Our target today is a DUF2283 domain-containing protein from Geminocystaceae, and the sequence shown may be just one domain of it. The binder is a 90-residue minibinder. Every structure and every binding outcome I describe comes from a prediction model; nobody has measured any of it.

The target: MIGVTNMIRISEYDPEVDAIYVQLHEDDVLDSEEIEKGIIVDYNKYNKVIGFELLGIRNISISSLQSLKSLLSSDEIAMLQEFNIFSQIFLMVF

The starting binder: MRKEVKKLLQLVSIFKGKVEGGNPPPHITEKKVEWIKKQYEEAAKVVSEEELKELKKYQDEFLEAAFDKDPEKRLEAAEKLQKVAKKILR

Predicted starting complex, target first:
Amino acid sequence: MIGVTNMIRISEYDPEVDAIYVQLHEDDVLDSEEIEKGIIVDYNKYNKVIGFELLGIRNISISSLQSLKSLLSSDEIAMLQEFNIFSQIFLMVF
Amino acid sequence: MRKEVKKLLQLVSIFKGKVEGGNPPPHITEKKVEWIKKQYEEAAKVVSEEELKELKKYQDEFLEAAFDKDPEKRLEAAEKLQKVAKKILR
């Protein structure tokens, strides 16, 4: 039986800050890379995407968000859409 | 000229969010703390002398606490730095 649930955690959104952290998997961060302006991806020791950071959310381009989306599984995308920030701010991409 | 302070605020807020999610160091790396330090240096170039005194104090406290075993100490230091950065931006 698969007893592990992928629990996505998103930091509280403060409009004054306009940045969030999204934890896709609870694991150790080995490295991080800014894949697009305002999008930083965290990787574990197996180069698996385990989280990401959005900085300046209101200014992140649609193409940058599509690049991020391409790194995520369909299950992760579906789970992200259950969070208000993704359904409200990123409607056209997610 | 406030964009440098805004980016510092954003990076510190992300740090705080990572600490809230679990026990460091698994979610915080030396690379992340170094990015915050470098962004502080950019912010320091654009703030007034009066603003810099307070910003530097809390930046120094943040760097001392960033890898503390107690997550509440890491959170407190990040929140103080957040607060001063927000004050400067208003």
């Amino acid at each position: 039986m698969i007893g592990v649930t992928n629990m996505i955690r998103i930091s509280e959104y403060d409009p004054e800050v306009d940045a969030i952290y999204v934890q896709l998997h609870e694991d150790d961060v080995l490295d991080s890379e800014e894949i697009e302006k305002g999008i930083i991806v965290d990787y574990n020791k197996y180069n698996k995407v385990i989280g990401f950071e959005l900085l300046g959310i209101r200014n992140i381009s649609i193409s940058s968000l599509q690049s991020l989306k391409s790194l995520l599984s369909s299950d992760e995308i579906a789970m992200l859409q259950e969070f208000n920030i993704f359904s409200q701010i990123f409607l056209m991409v997610f | 000229m406030r964009k440098e302070v805004k980016k510092l605020l954003q990076l510190v807020s992300i740090f705080k969010g990572k600490v809230e999610g679990g026990n460091p160091p698994p979610h915080i790396t030396e690379k992340k703390v170094e990015w915050i330090k470098k962004q502080y240096e950019e912010a320091a170039k654009v703030v007034s002398e009066e603003e810099l005194k307070e910003l530097k104090k809390y930046q120094d406290e943040f760097l001392e606490a960033a890898f503390d075993k107690d997550p509440e100490k890491r959170l407190e230091a990040a929140e103080k730095l957040q607060k001063v950065a927000k004050k400067i931006l208003r």

Let's see how the starting design sits. Helix 1 does much of the work. I14 lies over the target's A19, I20, Y21, E53 and L55, while Q10 touches V17, A19 and L55 and hydrogen-bonds through its side chain to the backbone of V17. K18 reaches the target's D42 and E53. From helix 2, K31 pairs with D31, K32 with E53, and W35 covers S32 and I40. Near the far end, K86 and R90 meet the acidic D14 and E16. This is our first reference, and each design is judged against the reference of the moment.

## Design 1: positions 18 and 32

Here we make K to I at position 18 and K to W at position 32. In the reference, K18 rests on the target's Y21 and E53 and forms salt bridges with D42 and E53; K32 also pairs with E53. Together, these substitutions may render the binder much less potent at binding the target, by the model's estimate. The reference stays. The model finds no placement it trusts, so there are no new contacts to read. A plausible reason is that two positive charges facing acidic residues are gone.

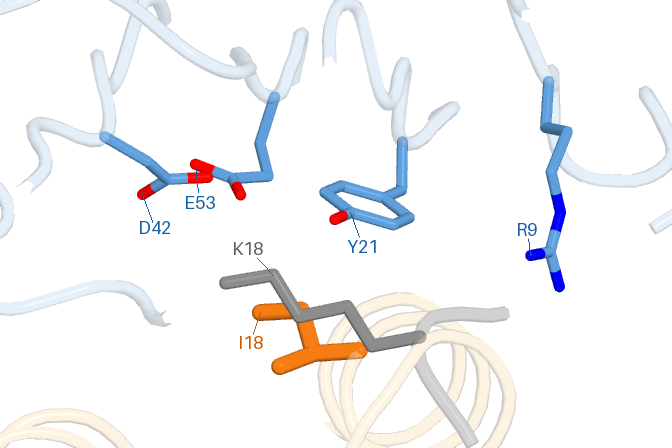
K to I at position 18, old side chain gray and new one orange, near the target's R9, Y21, D42 and E53 in blue. Each close-up shows one of several predicted models, with close polar atoms joined by dashes; some don't hold up in repeat predictions, and the text doesn't count them.

## Design 2: positions 10 and 31

Now Q to V at position 10, with K to Y at position 31. Q10 holds the backbone of the target's V17 and touches V17, A19 and L55. K31 pairs with D31 and hydrogen-bonds to the backbone of S32. If the binder is given both substitutions, it will likely bind the target far worse, so we keep the reference. Again the predicted placement is too uncertain to read. Valine cannot offer glutamine's side-chain hydrogen bond, and tyrosine lacks lysine's charge; either loss might matter.

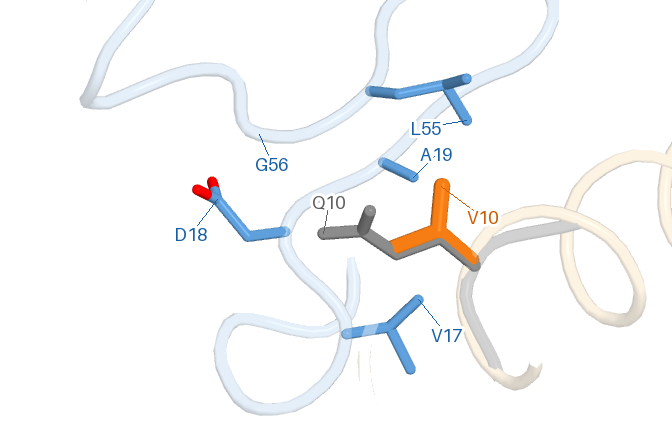
Q to V at position 10, laid onto the earlier design's pose, beside the target's V17, D18, A19, L55 and G56.

## Design 3: positions 21 and 29

Next, G to W at position 21 and T to V at position 29. G21 has only fleeting contact with the target's R9, and T29 has no steady contact. Following this pair, predicted binding to the target is strongly reduced, and the reference stands. Yet W21 now covers R9, I10 and S11, and its backbone hydrogen-bonds to Q23. Elsewhere, K31 loses its bond to the backbone of S32, and R90 loses its salt bridge with E16. Perhaps the bulky tryptophan gains its surface at the expense of those polar contacts.

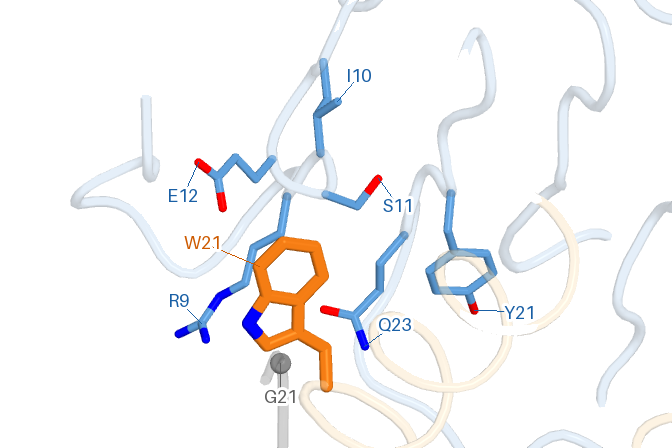
G to W at position 21, near the target's R9, I10, S11, E12, Y21 and Q23.

## Design 4: positions 10, 18 and 32

Three substitutions this time: Q to K at position 10, K to R at position 18, and K to W at position 32. The old residues are familiar: Q10 on V17, A19 and L55, K18 at D42 and E53, K32 paired with E53. If the trio is engineered into this binder, the model expects the target to find it a much looser partner. We return to the reference. The binder adopts a different pose. K10 pairs with the target's E12 and D14, R18 keeps both salt bridges and adds S32, and W32 touches E53 and L55. One possible cost is the lost positive charge at 32, but the three changes can't be separated.

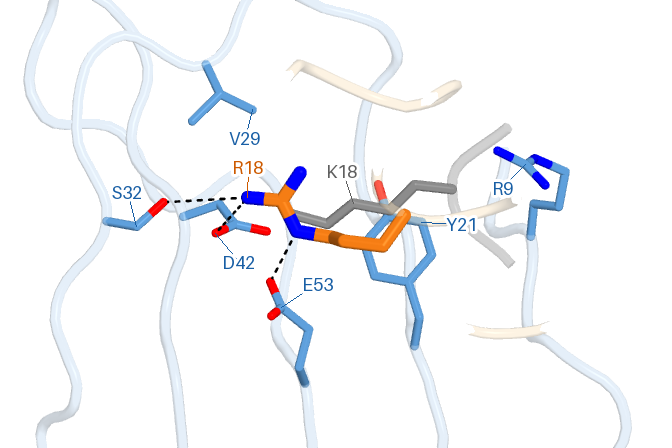
K to R at position 18, with the target's R9, Y21, V29, S32, D42 and E53.

## Design 5: positions 9 and 21

We make L to I at position 9 and G to T at position 21. L9 rests on the target's V17, and G21 only grazes R9. This pairing may render the binder less potent at binding the target, according to the prediction, and it is not carried forward. I9 still reaches V17. T21 gains Y21 and Q23, with a backbone hydrogen bond to Q23, and L11 gains L55. Against that, Q10 loses L55 and K86 loses its contact with E16. The contacts don't clearly explain the drop.

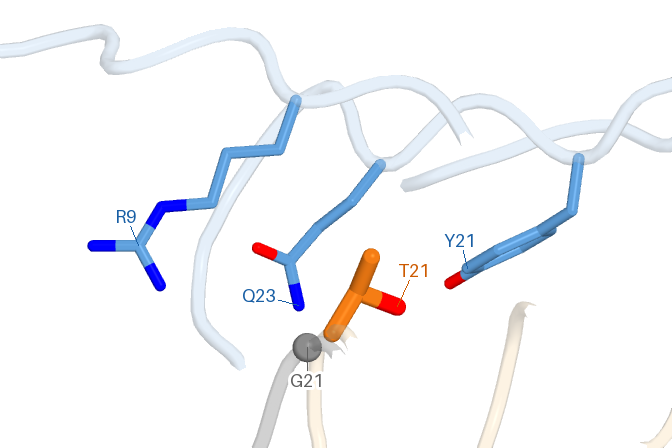
G to T at position 21, near the target's R9, Y21 and Q23.

## Design 6: positions 26 and 90

Now P to K at position 26 and R to K at position 90. P26 has no steady contact; R90 forms a salt bridge with the target's E16. If the binder is given these two substitutions, it will likely bind the target worse, and the reference holds. K26 finds nothing steady, and K90 loses E16. There are gains elsewhere, with L11 on L55, I28 on D31, and a backbone bond from G21 to Q23, while Q10 leaves L55. Lysine keeps the charge of arginine but not its shape, and the missing salt bridge may contribute.

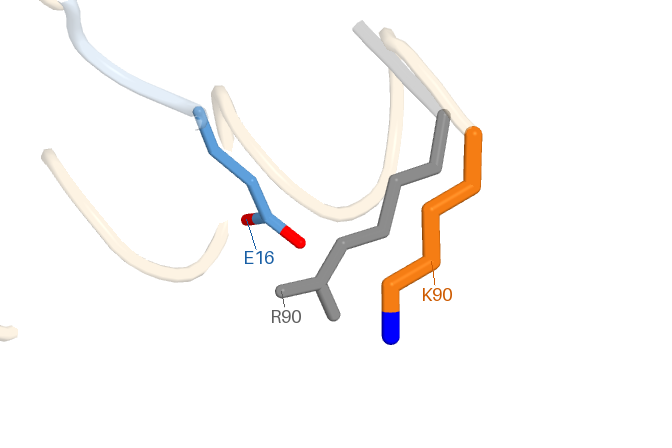
R to K at position 90, opposite the target's E16.

## Design 7: positions 9 and 14

Two greasy residues turn polar: L to K at position 9 and I to N at position 14. L9 touches the target's V17, while I14 covers A19, I20, Y21, E53 and L55. Following these substitutions, predicted binding to the target is greatly reduced. They are dropped. The model cannot place the binder confidently, so the new contacts stay unknown. Still, polar side chains probably suit this largely hydrophobic contact poorly.

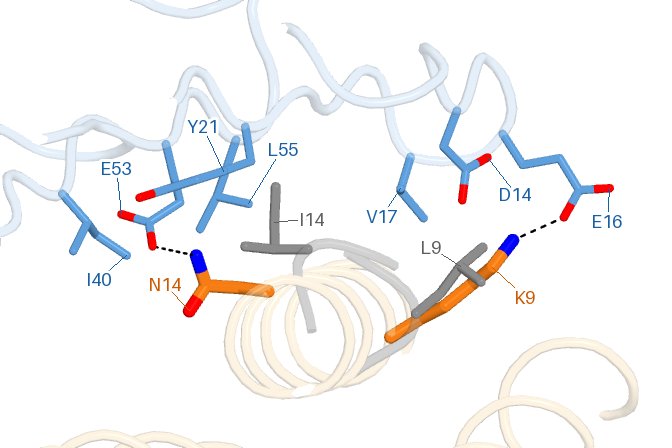
L to K at position 9 and I to N at position 14, with the target's D14, E16, V17, Y21, I40, E53 and L55.

## Design 8: positions 21 and 29

Position 21 again, now G to M, together with T to I at position 29. The glycine offers only that slight touch on the target's R9, and T29 nothing steady. If this pair is engineered into the binder, the model expects the target to find it an essentially unchanged partner. The reference stays. M21 reaches R9, I10, S11, Y21 and Q23, and its backbone bonds to Q23. I28 gains D31, but Q10 loses L55. Methionine's long, greasy side chain gains surface here, though that loss may offset it.

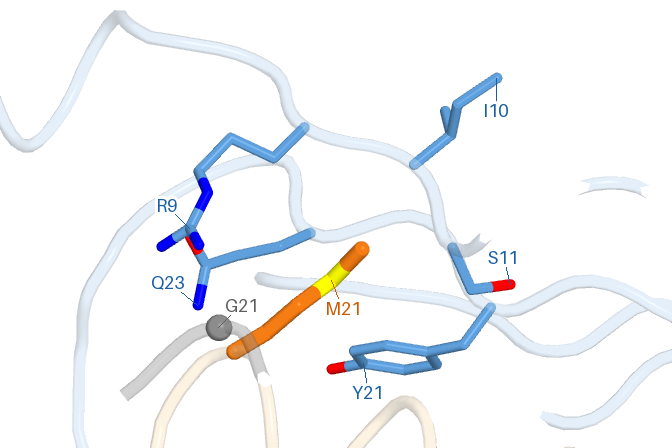
G to M at position 21, near the target's R9, I10, S11, Y21 and Q23.

## Design 9: positions 6 and 14

Here are K to E at position 6 and I to M at position 14. K6 rests on the target's V17; I14 sits over A19, I20, Y21, E53 and L55. Together they may render the binder about equally potent at binding the target, as modelled, and neither is adopted. E6 has no steady contact, while M14 keeps every contact of the isoleucine. K86 now pairs with E16, and K18 no longer rests on E53. Methionine is also large and hydrophobic, which may be why it can stand in.

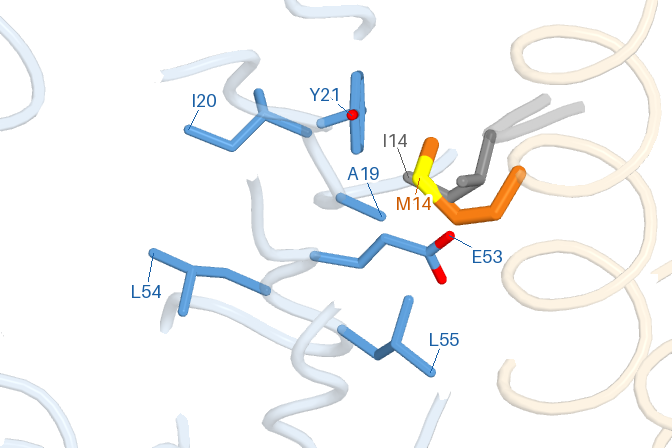
I to M at position 14, over the target's A19, I20, Y21, E53, L54 and L55.

## Design 10: positions 10, 14 and 26

We cut two contact residues down, Q to A at position 10 and I to A at position 14, and add P to V at position 26. Q10 holds V17, A19 and L55 on the target; I14 covers its broad patch; P26 touches nothing steadily. If the binder is given all three, it will likely bind the target far worse. We keep the reference. A10 retains only L55, A14 only E53, and V26 gains nothing, while K6 leaves V17. Alanine is probably too small to fill these places.

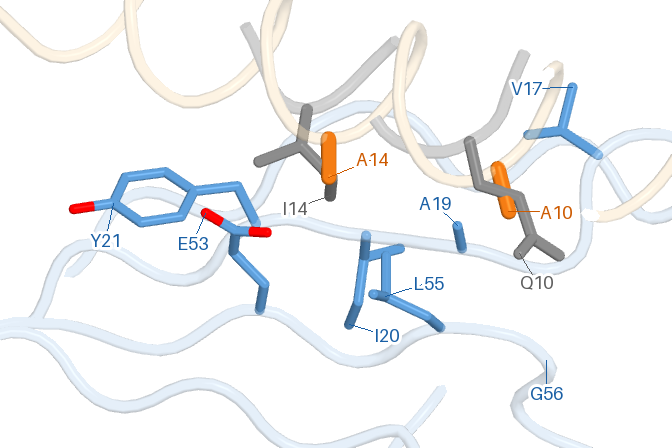
Q to A at position 10 and I to A at position 14, with the target's V17, A19, I20, Y21, E53, L55 and G56.

## Design 11: positions 10, 18 and 31

Now Q to W at position 10, K to N at position 18 and K to Y at position 31. These replace the glutamine bonded to V17's backbone, the lysine paired with D42 and E53, and the lysine paired with D31. Following the three substitutions, predicted binding to the target is sharply reduced, so none is kept. There is no trustworthy placement to inspect. Losing two positive charges beside acidic residues is a likely contributor, though tryptophan's bulk can't be excluded.

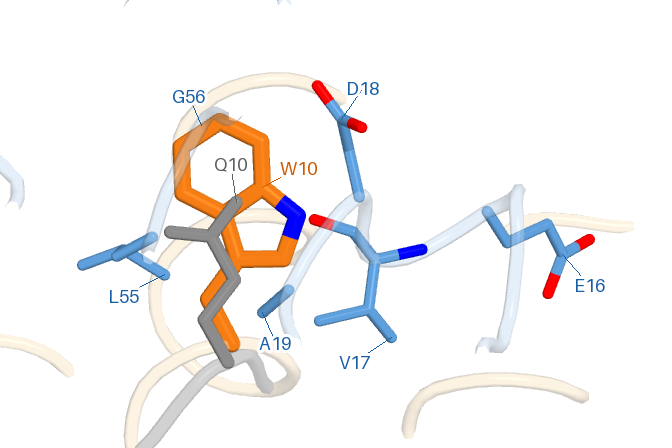
Q to W at position 10, near the target's E16, V17, D18, A19, L55 and G56.

## Design 12: positions 11, 35 and 86

L to I at position 11, W to F at position 35, and K to N at position 86. L11 just grazes the target's L55, W35 covers S32 and I40, and K86 pairs with D14 and rests on E16. If these are engineered in together, the model expects the target to find the binder a much looser partner. The reference remains. The pose shifts: I11 touches I40 and L55, F35 keeps only I40, and N86 has no steady contact. L9 loses V17, and K31 loses S32's backbone. Neutral asparagine can't replace lysine's salt bridge, which may be part of the cost.

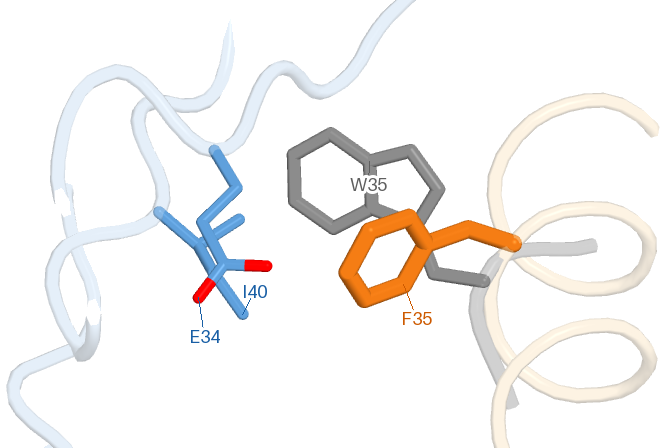
W to F at position 35, with the old binder laid onto the new pose, near the target's E34 and I40.

## Design 13: positions 6 and 35

W to F at position 35 returns, now with K to R at position 6. K6 rests on the target's V17, and W35 on S32 and I40. This pair may render the binder more potent at binding the target, the model predicts. Both substitutions go forward, and this is the new reference. R6 hydrogen-bonds through its side chain to the backbone of E16, and F35 keeps S32 and I40. K7 gains E34 and L55, and L11 gains L55; I14 loses L55, K18 loses its packing on E53, and K31 loses S32's backbone. Arginine's new hydrogen bond may help, but we can't divide the credit.

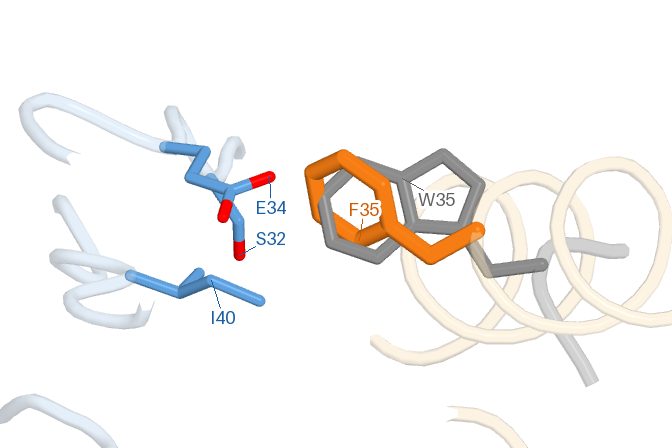
W to F at position 35, facing the target's S32, E34 and I40.

## Design 14: positions 10, 14 and 28

On the new reference we try Q to R at position 10, I to M at position 14 and I to M at position 28. Q10 still holds V17, A19 and L55; I14 covers A19, I20, Y21 and E53; I28 rests on V29. If the binder is given this trio, it will likely bind the target worse, and the reference stays. R10 keeps the old contacts and adds G56, and both methionines keep theirs. But R6 loses E16's backbone and K7 loses L55. Those losses may matter; the local contacts alone don't explain the result.

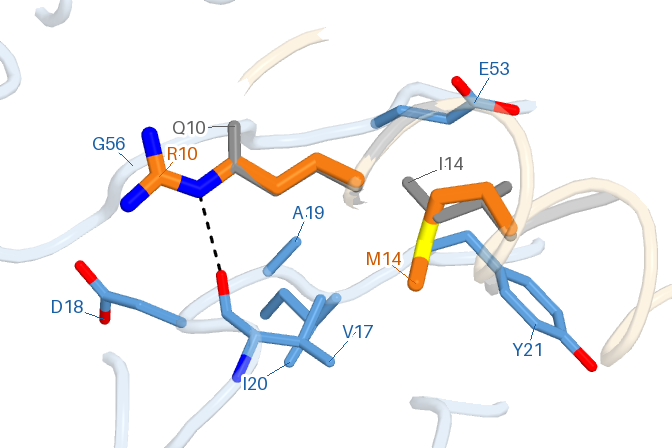
Q to R at position 10 and I to M at position 14, near the target's V17, D18, A19, I20, Y21, E53 and G56.

## Design 15: positions 6, 32 and 35

R to M at position 6, K to L at position 32, and F to I at position 35. In this reference, R6 holds E16's backbone, K32 pairs with D42 and E53 and bonds to S32, and F35 covers S32 and I40. Following these substitutions, predicted binding to the target is severely reduced. All are set aside. M6 touches V17, but L32 and I35 have no steady contact. I14 regains L55 and G21 bonds to Q23, while K7 loses E34 and L55 and S13 loses V17. Leucine's missing charge at 32 is one likely cost.

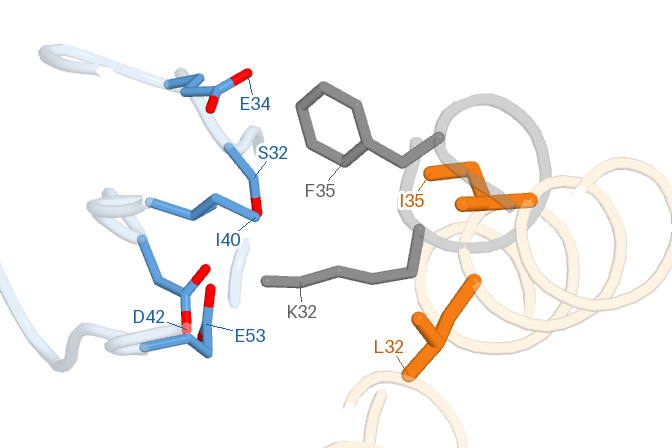
K to L at position 32 and F to I at position 35, with the target's S32, E34, I40, D42 and E53.

## Design 16: positions 18 and 31

Now K to S at position 18 and K to R at position 31. K18 touches the target's Y21 and pairs with D42 and E53; K31 pairs with D31 and rests on S32. If both are engineered into the binder, the model expects the target to find it a far looser partner. The reference holds. No dependable placement emerges. Serine is short and uncharged, so the loss at 18 is a reasonable suspect, especially as arginine at 31 keeps its charge.

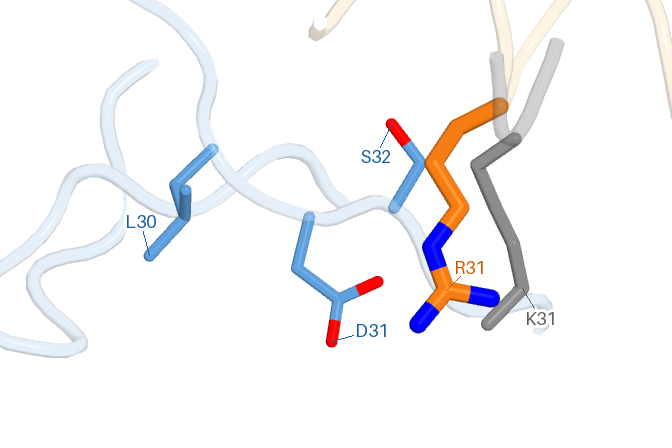
K to R at position 31, near the target's L30, D31 and S32.

## Design 17: positions 17, 21 and 35

Last, G to V at position 17, G to W at position 21 and F to W at position 35. G17 only brushes the target's Y21, G21 has no steady contact, and F35 covers S32 and I40. This trio may render the binder more potent at binding the target, again by prediction. All three go forward as the new reference. The binder's V17 touches S11, W21 spreads over R9, I10, S11, Y21 and Q23, and W35 keeps S32 and I40. Q10 adds G56's backbone, H27 bonds to L30's backbone, and I28 gains L30. K31 loses its packing on S32, and K32 loses S32 and D42. The added hydrophobic surface probably helps, but no single substitution earns the credit.

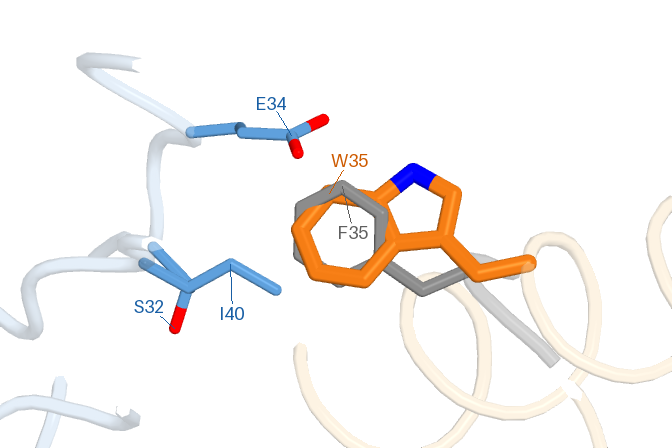
F to W at position 35, against the target's S32, E34 and I40.

## Where we finish

Design 17 is the overall best, predicted to bind far better than the start. It differs by R6, V17 and W21; position 35 is tryptophan again.

The final binder: MRKEVRKLLQLVSIFKVKVEWGNPPPHITEKKVEWIKKQYEEAAKVVSEEELKELKKYQDEFLEAAFDKDPEKRLEAAEKLQKVAKKILR

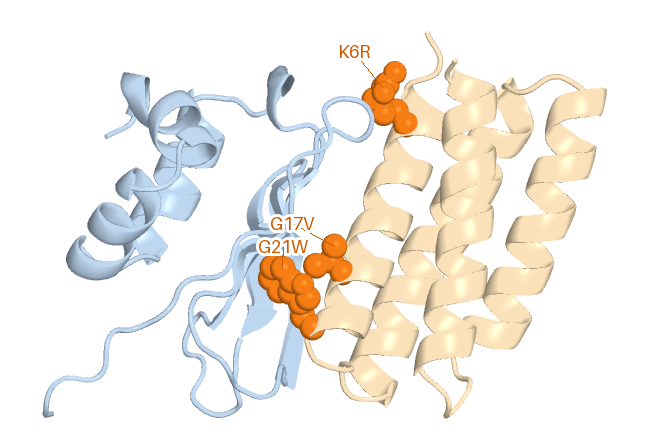
The whole final complex, target pale blue and binder pale orange, with the side chains changed from the start shown as orange spheres.

So what does this target want? The predictions favor a greasy center with positive charges around it. At position 14, a large hydrophobic residue fits the patch around A19, I20 and Y21: methionine keeps the contacts, while designs with alanine or asparagine fare much worse. Leucine at 9 is the safe choice against V17. At 10, glutamine outlasts every replacement tried, though always in mixed designs.

Lysines at 18, 31 and 32 face D42, E53 and D31. Designs that alter them all fare much worse, including those with arginine at 18 or 31, but always alongside other changes. Keeping these lysines is the cautious reading. K86 and R90, near D14 and E16, deserve similar care.

Position 35 favors an aromatic residue; phenylalanine and tryptophan each appear in an improved design, while the isoleucine design fails to hold that contact. At 6, arginine is promising, though not proven alone. Position 21 depends on its surroundings: tryptophan accompanies a large drop in one design and a gain in another. Fill that space, then, but check that the polar contacts elsewhere survive. Above all, avoid trading away charge beside the acidic residues, or bulk over the greasy center.